Biochemist: The target is the flagellar basal body rod protein FlgB from an unclassified Solimonas.

Target sequence: MSDPLSSVTFDLALASLDLSMARHRLIAANIANHATAGYEPQRLDFESHLAAINASAQAGAPQADVREQLRALVEGLPVEAQGGQTVQLDDEINQLLTNTLHYNAVLTGLGKLGALNKIAIDGAP

Starting minibinder: DIREVIIEIFILFRRARRIIRRARDGDDDDDDESDAYDEFMEDVEDIVEDMGDDGRRLADLFRRLIRR

Predicted structure:
């Protein structure tokens, strides 16, 4: 598994999945603390950061630079506390669903890339 | 129960991460690269299906919540 699945696209997908896992944990914590006095919900919004890195890659940035940007994003986790806000369960469940759907879409895309790579290997009839 | 769905989704996330890391880091000694892709795609399809089911459960829970 070396060609398209070892490219910058694969690295972007892994970063997206790692960030989605972290976001899942934050949403779960918000939900678990919805009745906790003084708890302020936390958010992790990473899609614009990923889009910027992807745009850099499309513009021809070296793979090593793109990988470092992705690593820094995953390690930095741009978590923001929502000061003065309380947990709204309907909002949190909607965020949980949205995060799950985004993760599912990324995984589906990787599966399609795998299918295309297999066709190239087999010389599809 | 929403806690159950949250845990199930997290387990699927961890499973997907393992499958993707295995695919990225792949053993170059693998005798049949085409079979490795088949296995990867099958694993992906299974996770996508299960995660879609959990998504529908979340949507149902959301609907029940806003009707209270």
């Amino acid at each position: 598994m070396s060609d398209p699945l070892s490219s910058v696209t694969f690295d972007l997908a892994l970063a997206s999945l790692d960030l989605s896992m972290a976001r899942h944990r934050l949403i779960a914590a918000n939900i678990a603390n919805h009745a906790t006095a003084g708890y302020e919900p936390q958010r992790l919004d990473f899609e614009s950061h990923l889009a910027a890195i992807n745009a850099s890659a499309q513009a021809g940035a070296p793979q090593a630079d793109v990988r470092e940007q992705l690593r820094a994003l995953v390690e930095g986790l741009p978590v923001e506390a929502q000061g003065g806000q309380t947990v709204q369960l309907d909002d949190e469940i909607n965020q949980l669903l949205t995060n799950t759907l985004h993760y599912n879409a990324v995984l589906t895309g990787l599966g399609k890339l795998g299918a295309l790579n297999k066709i190239a290997i087999d010389g599809a009839p | 129960d929403i806690r159950e769905v949250i845990i199930e989704i997290f387990i699927l996330f961890r499973r997907a991460r393992r499958i993707i890391r295995r695919a990225r880091d792949g053993d170059d000694d693998d005798d049949d690269e085409s079979d490795a892709y088949d296995e990867f795609m099958e694993d992906v399809e299974d996770i996508v299906e299960d995660m879609g089911d959990d998504g529908r459960r979340l949507a149902d829970l959301f609907r029940r919540l806003i009707r209270r």

Structural biologist: Every structure and change in binding here is computed by a model, not measured.

Biochemist: What does A23G do to the binder?

Structural biologist: It is predicted to diminish binding sharply. A23, in the binder's first helix, rests against target M1, and with glycine the complex cannot be modelled reliably. Losing the methyl group may both remove that contact and loosen the helix.

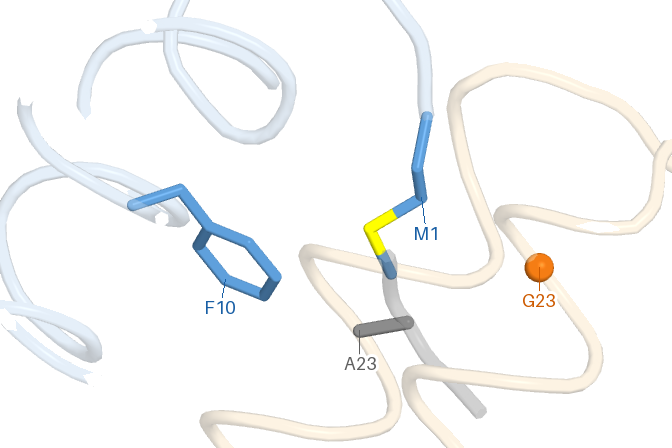
A23G overlaid on the earlier pose near target M1 and F10, with the old side chain gray, the new orange and target residues blue. The close-ups each come from a single predicted structure, whose polar contacts are dashed; a bond that most other predictions lack is treated as absent in the text.

Biochemist: How about I9V, G55F and L58K together?

Structural biologist: That variant comes out far behind in the prediction, with no dependable placement. I9 lies against target H24 and T100, G55 grazes target L97, and L58 covers target L96 and L97. Lysine beside those leucines could be costly, as could a bulky ring replacing glycine.

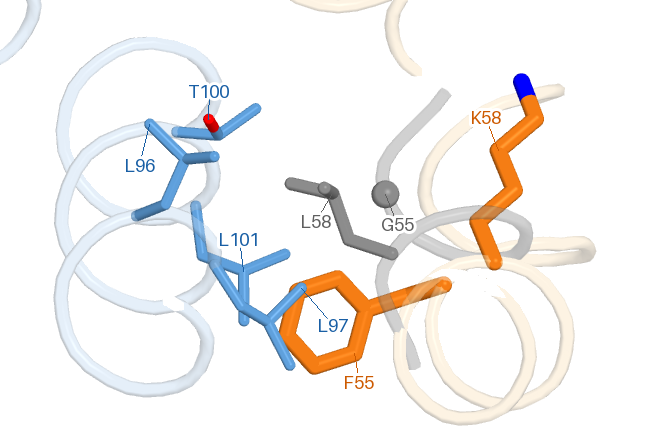
L58K and G55F overlaid on the earlier pose, with target L96, L97 and T100.

Biochemist: And R14M with A16L?

Structural biologist: They are predicted to diminish binding greatly, and the binder's position becomes uncertain. Removing R14 should ease repulsion from target R25, but leucine may not fit where A16 meets target Y103 and L107. Neither substitution is isolated.

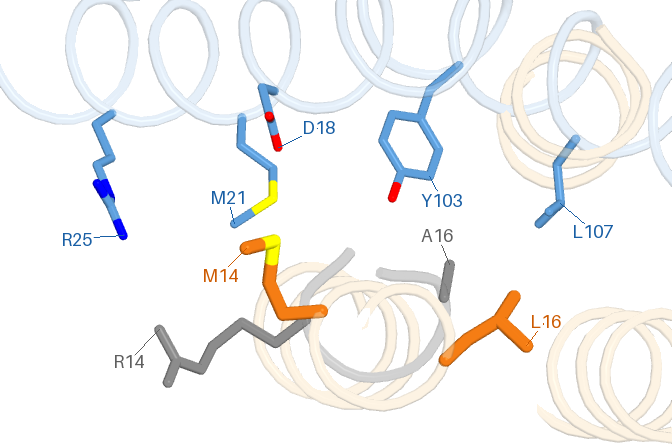
A16L and R14M overlaid on the earlier pose, with target R25, Y103 and L107.

Biochemist: What about F13R, Y37G and V48E?

Structural biologist: The prediction puts them far behind and yields no trustworthy complex. F13 nestles among target M21, H24 and Y103. On the binder's second helix, Y37 spans target residues including G114, K118 and I121, while V48 meets target N104 and L107. Much nonpolar contact is probably lost at once.

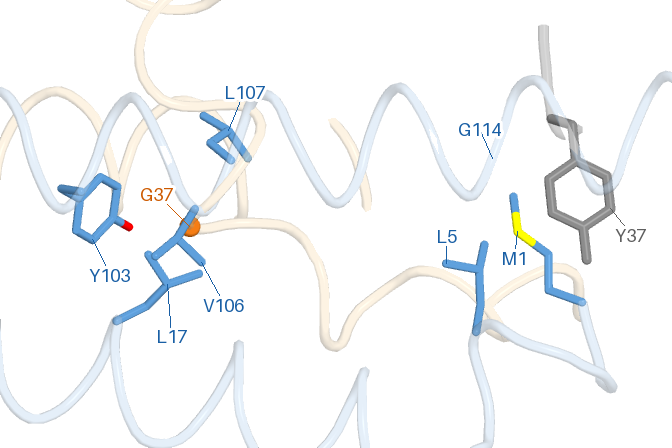
Y37G overlaid on the earlier pose, with target M1, L5 and G114.

Biochemist: What happens with F62Y?

Structural biologist: It is predicted to boost binding, and joins the working design. The phenylalanine touches target D90 and I93, whereas tyrosine touches D90 and N94. Its hydroxyl may suit these polar neighbours, although no new hydrogen bond appears.

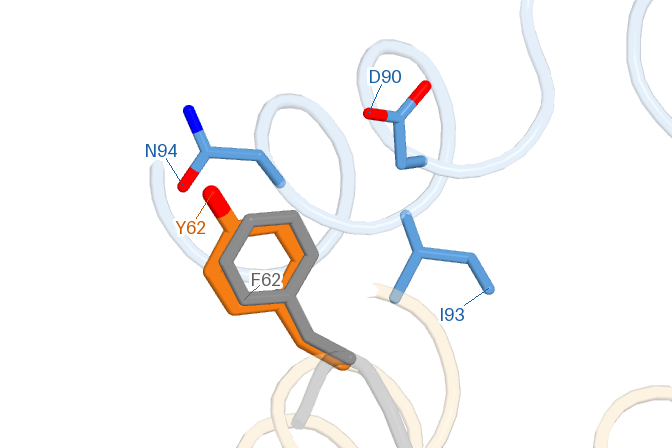
F62Y with target D90, I93 and N94.

Biochemist: And F40D with G55W?

Structural biologist: This pair falls far behind in the prediction, without a credible pose. Aspartate replaces a ring that rests on target L110, and tryptophan may crowd target L97. Either could be responsible.

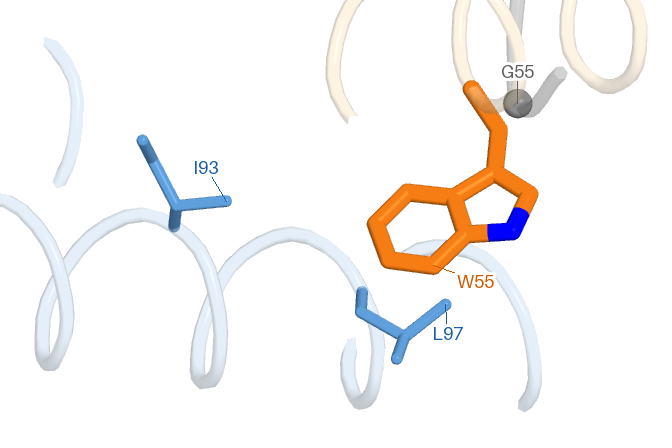
G55W with target I93 and L97.

Biochemist: How do F10E, M51L and D54E fare?

Structural biologist: They come out ahead in the prediction, and all enter the working design. Binder F10 lay against target M21, H24 and R25; glutamate instead forms a salt bridge with R25. L51 keeps target N104 and trades T100 for Y103, while position 54 has no lasting contact either way. The charge pairing is a plausible explanation, but it isn't separated from the other changes.

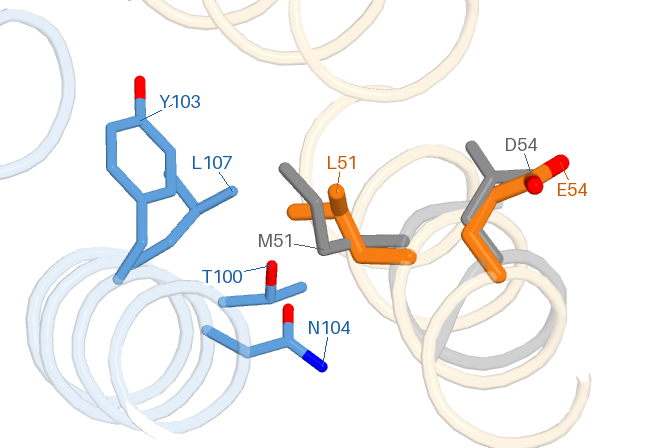
M51L and D54E with target T100, Y103 and N104.

Biochemist: What does V44I do?

Structural biologist: Predicted binding is essentially unchanged, so valine stays. Both side chains meet target L107, and the extra carbon brings no evident benefit.

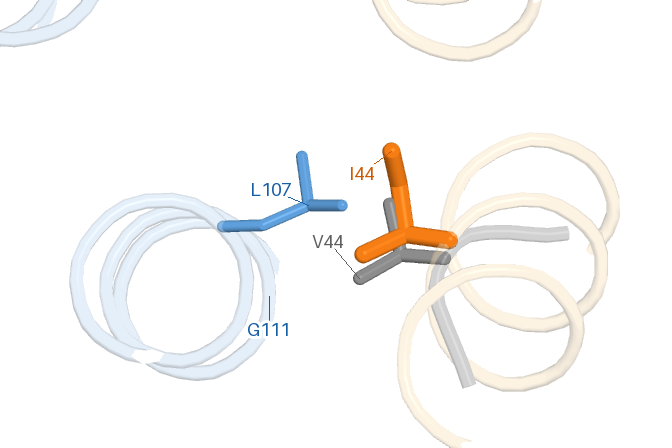
V44I with target L107 and G111.

Biochemist: What about I6V and D27L?

Structural biologist: Together they are predicted to boost binding, and the working design takes both. V6 keeps the backbone hydrogen bond with target H24 and the contact with A28, but loses L96. Binder Y62 now reaches target I93, and position 27 makes no persistent contact before or after. These contacts don't clearly explain the gain.

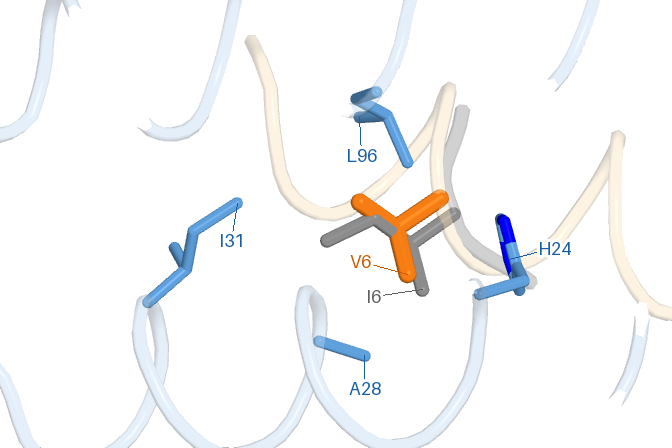
I6V with target H24, A28 and L96.

Biochemist: And V6Q with E33Q?

Structural biologist: They come out behind in the prediction. Q6 retains valine's contacts and adds target L96, while position 33 stays against target I121. A polar amide may be unwelcome beside target A28 and L96, but the contacts leave the cause open.

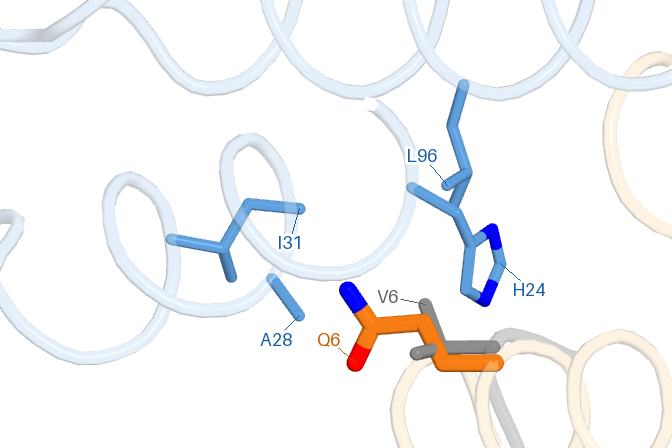
V6Q with target H24, A28 and L96.

Biochemist: How about E10Q, F13V and L58R?

Structural biologist: That combination is predicted to diminish binding severely, leaving the pose unresolved. Glutamine cannot form a salt bridge with target R25, valine has less reach than F13 toward target M21 and Y103, and arginine brings charge to target L96 and L97. Each might contribute.

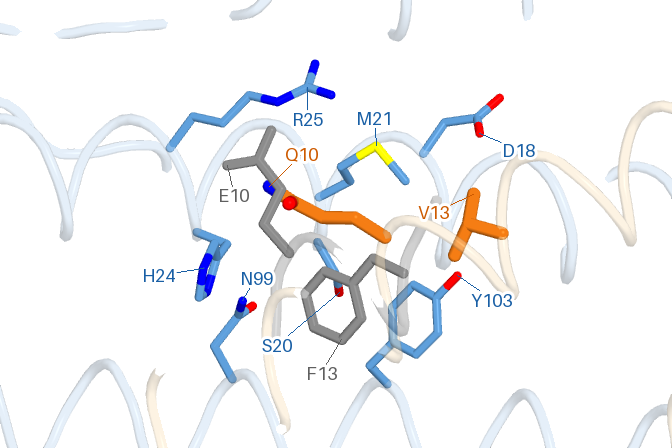
F13V and E10Q overlaid on the earlier pose, with target M21, H24, R25 and Y103.

Biochemist: What does F13L do alone?

Structural biologist: It lands far behind in the prediction. Leucine still touches target M21, H24 and Y103 and adds L17, but binder V6 loses target A28 and binder I9 loses target T100. Being hydrophobic is apparently not enough here: the broad, flat ring may fill the site better and help seat the helix.

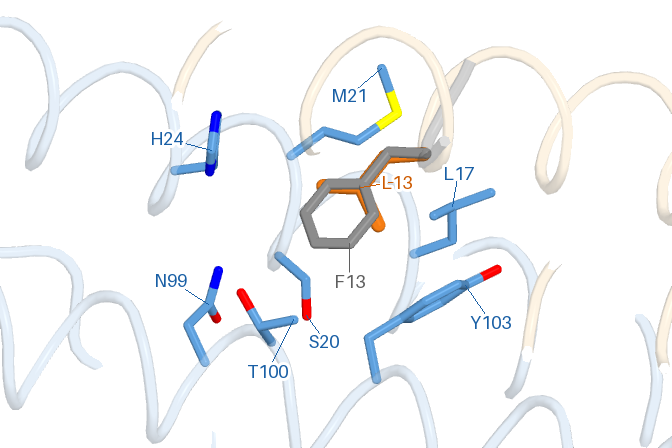
F13L with target L17, M21, H24 and Y103.

Biochemist: And V6T, F13R and M41R?

Structural biologist: They are predicted to diminish binding steeply, with no reliable arrangement of the chains. Threonine adds polarity beside target A28, and F13's ring is gone. M41 lies along target G114, A115 and K118, where arginine could be repelled by the lysine.

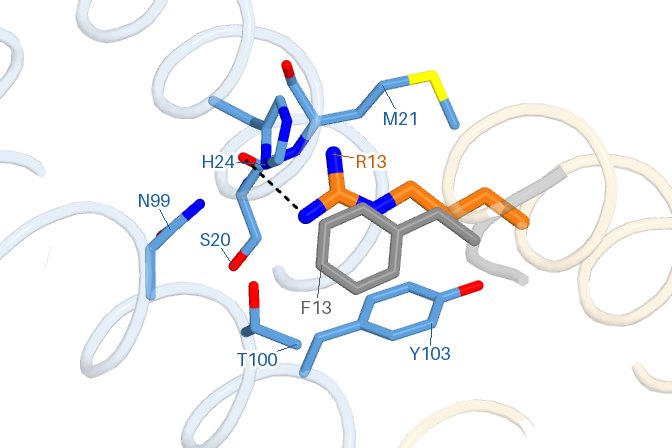
F13R with target M21, H24 and Y103.

Biochemist: What about I2V, F13R and Y62L?

Structural biologist: This variant comes out far behind in the prediction. V2 keeps target I31 and I93, and L62 keeps target D90 and I93 while adding N94. R13 preserves the ring's contacts and even hydrogen-bonds to the backbone of target S20 and N99. Those bonds may not repay the cost of burying a charge, though the other substitutions could also matter.

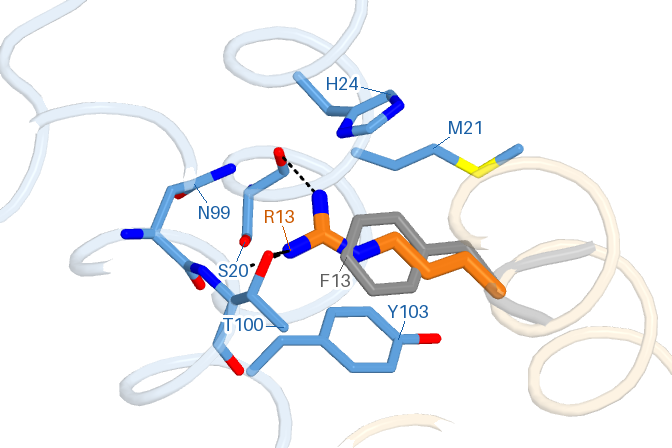
F13R with target S20, M21, N99 and Y103.

Biochemist: How does F13L fare with M41L?

Structural biologist: The pair is predicted to diminish binding substantially. L13 keeps phenylalanine's partners, and L41 exchanges target K118 for G111. F13L is similarly costly alone, so it could account for the drop.

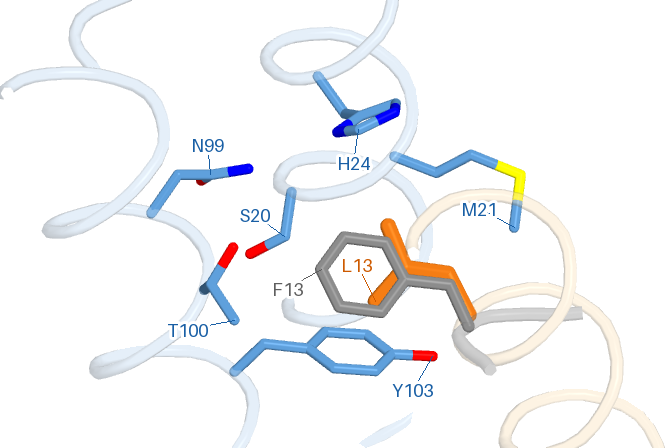
F13L with target M21, H24 and Y103.

Biochemist: And F13L with M41E and L58R?

Structural biologist: The prediction places them far behind, and the binder shifts. L13 retains only target M21, E41 merely brushes target A115, and R58 lets go of target L96 and L97. Charges in these nonpolar patches may compound the loss of the ring.

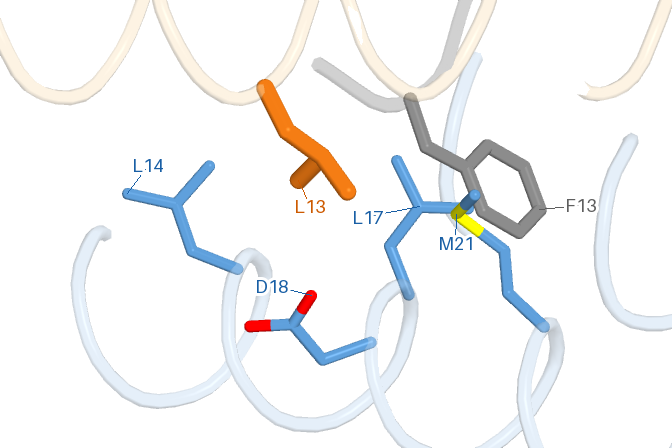
F13L with the old binder overlaid on the new pose, near target L17, D18 and M21.

Biochemist: What about M41L by itself?

Structural biologist: Predicted binding holds about level, and methionine stays. Leucine keeps target G114 and A115 and swaps K118 for G111, so either hydrophobic side chain seems to serve. That points to F13L as the liability when the two are paired.

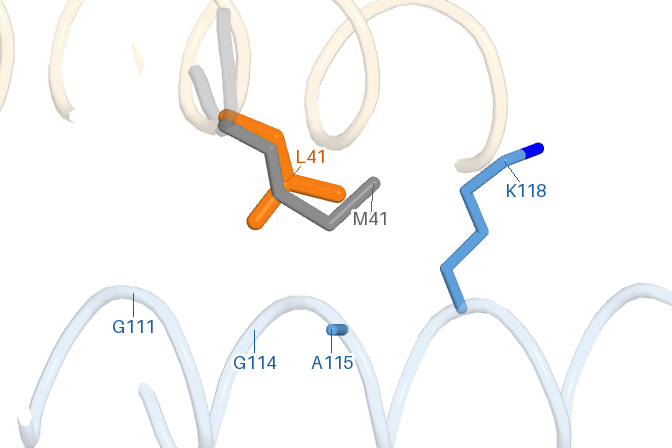
M41L with target G111, G114, A115 and K118.

Biochemist: What does D38Q do?

Structural biologist: It makes little difference to predicted binding and isn't kept. Glutamine still touches target K118 but loses aspartate's salt bridge, suggesting that this charge pair contributes little.

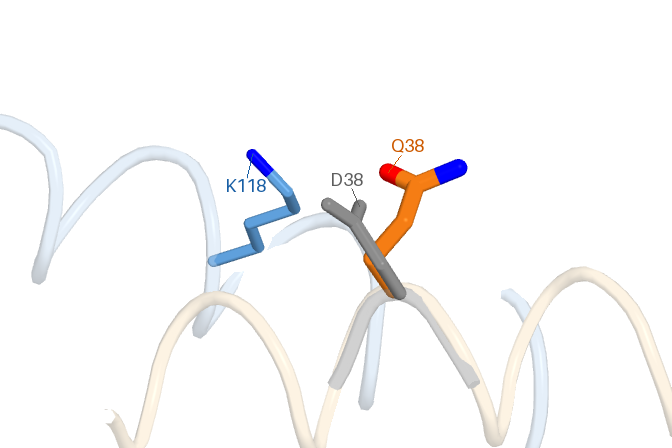
D38Q with target K118.

Biochemist: And R3M with E33L?

Structural biologist: The prediction is about even, so neither is adopted. R3 has no stable target contact, and methionine only skims target I31. L33 meets target I121, as glutamate did. The added hydrophobicity brings no apparent reward.

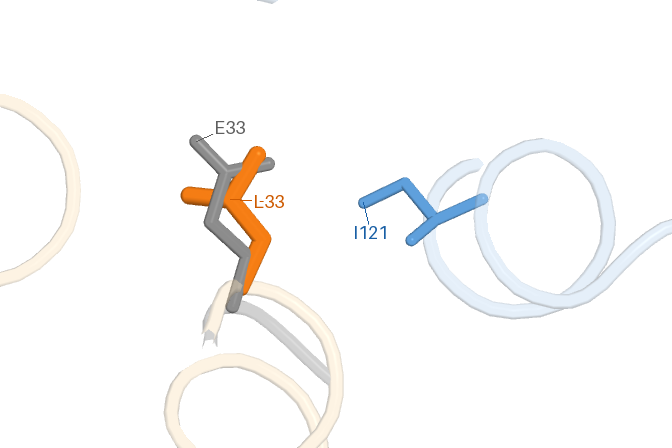
E33L with target I121.

Biochemist: Which design is best overall?

Structural biologist: The working design with I6V, F10E, D27L, M51L, D54E and F62Y. It comes out far ahead of the start in predicted binding, with a confidently modelled interface.

Final sequence: DIREVVIEIEILFRRARRIIRRARDGLDDDDDESDAYDEFMEDVEDIVEDLGDEGRRLADLYRRLIRR

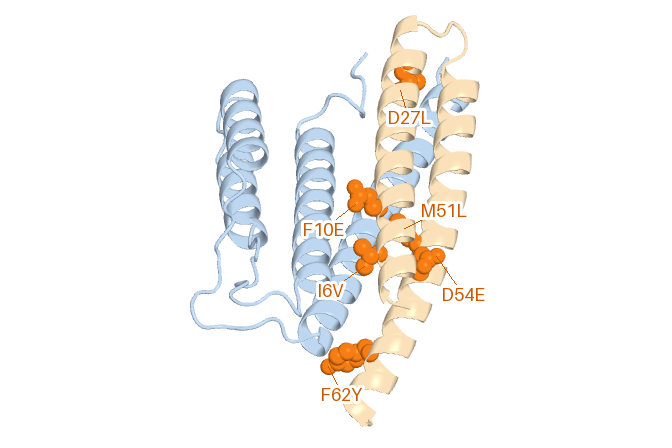
The final complex, with the target pale blue, the binder pale orange and side chains that differ from the start as orange spheres.

Biochemist: So what does this target want from a binder?

Structural biologist: The predictions favor two helices presenting a largely nonpolar face. On the binder's first helix, the clearest preference is for F13 among target M21, H24 and Y103, where even leucine falls well short. Alanine is favored over glycine at 23. V6 near target A28 and E10 paired with target R25 belong to the best design, though each arrived with other substitutions.

On the binder's second helix, tyrosine is favored over phenylalanine at 62, beside target D90. Position 41 accepts methionine or leucine against target G114 and A115, and position 44 accepts valine or isoleucine against target L107. Binder Y37, F40, V48, L51 and L58 extend the contact surface, though their individual contributions are unresolved, and the charge at 38 looks dispensable.

The predictions argue most directly against replacing F13 or putting glycine at 23. More tentatively, since the evidence comes from combined substitutions, they disfavor charges at binder positions 40, 41, 48 and 58, polar side chains at 6, and bulk at 16 or 55.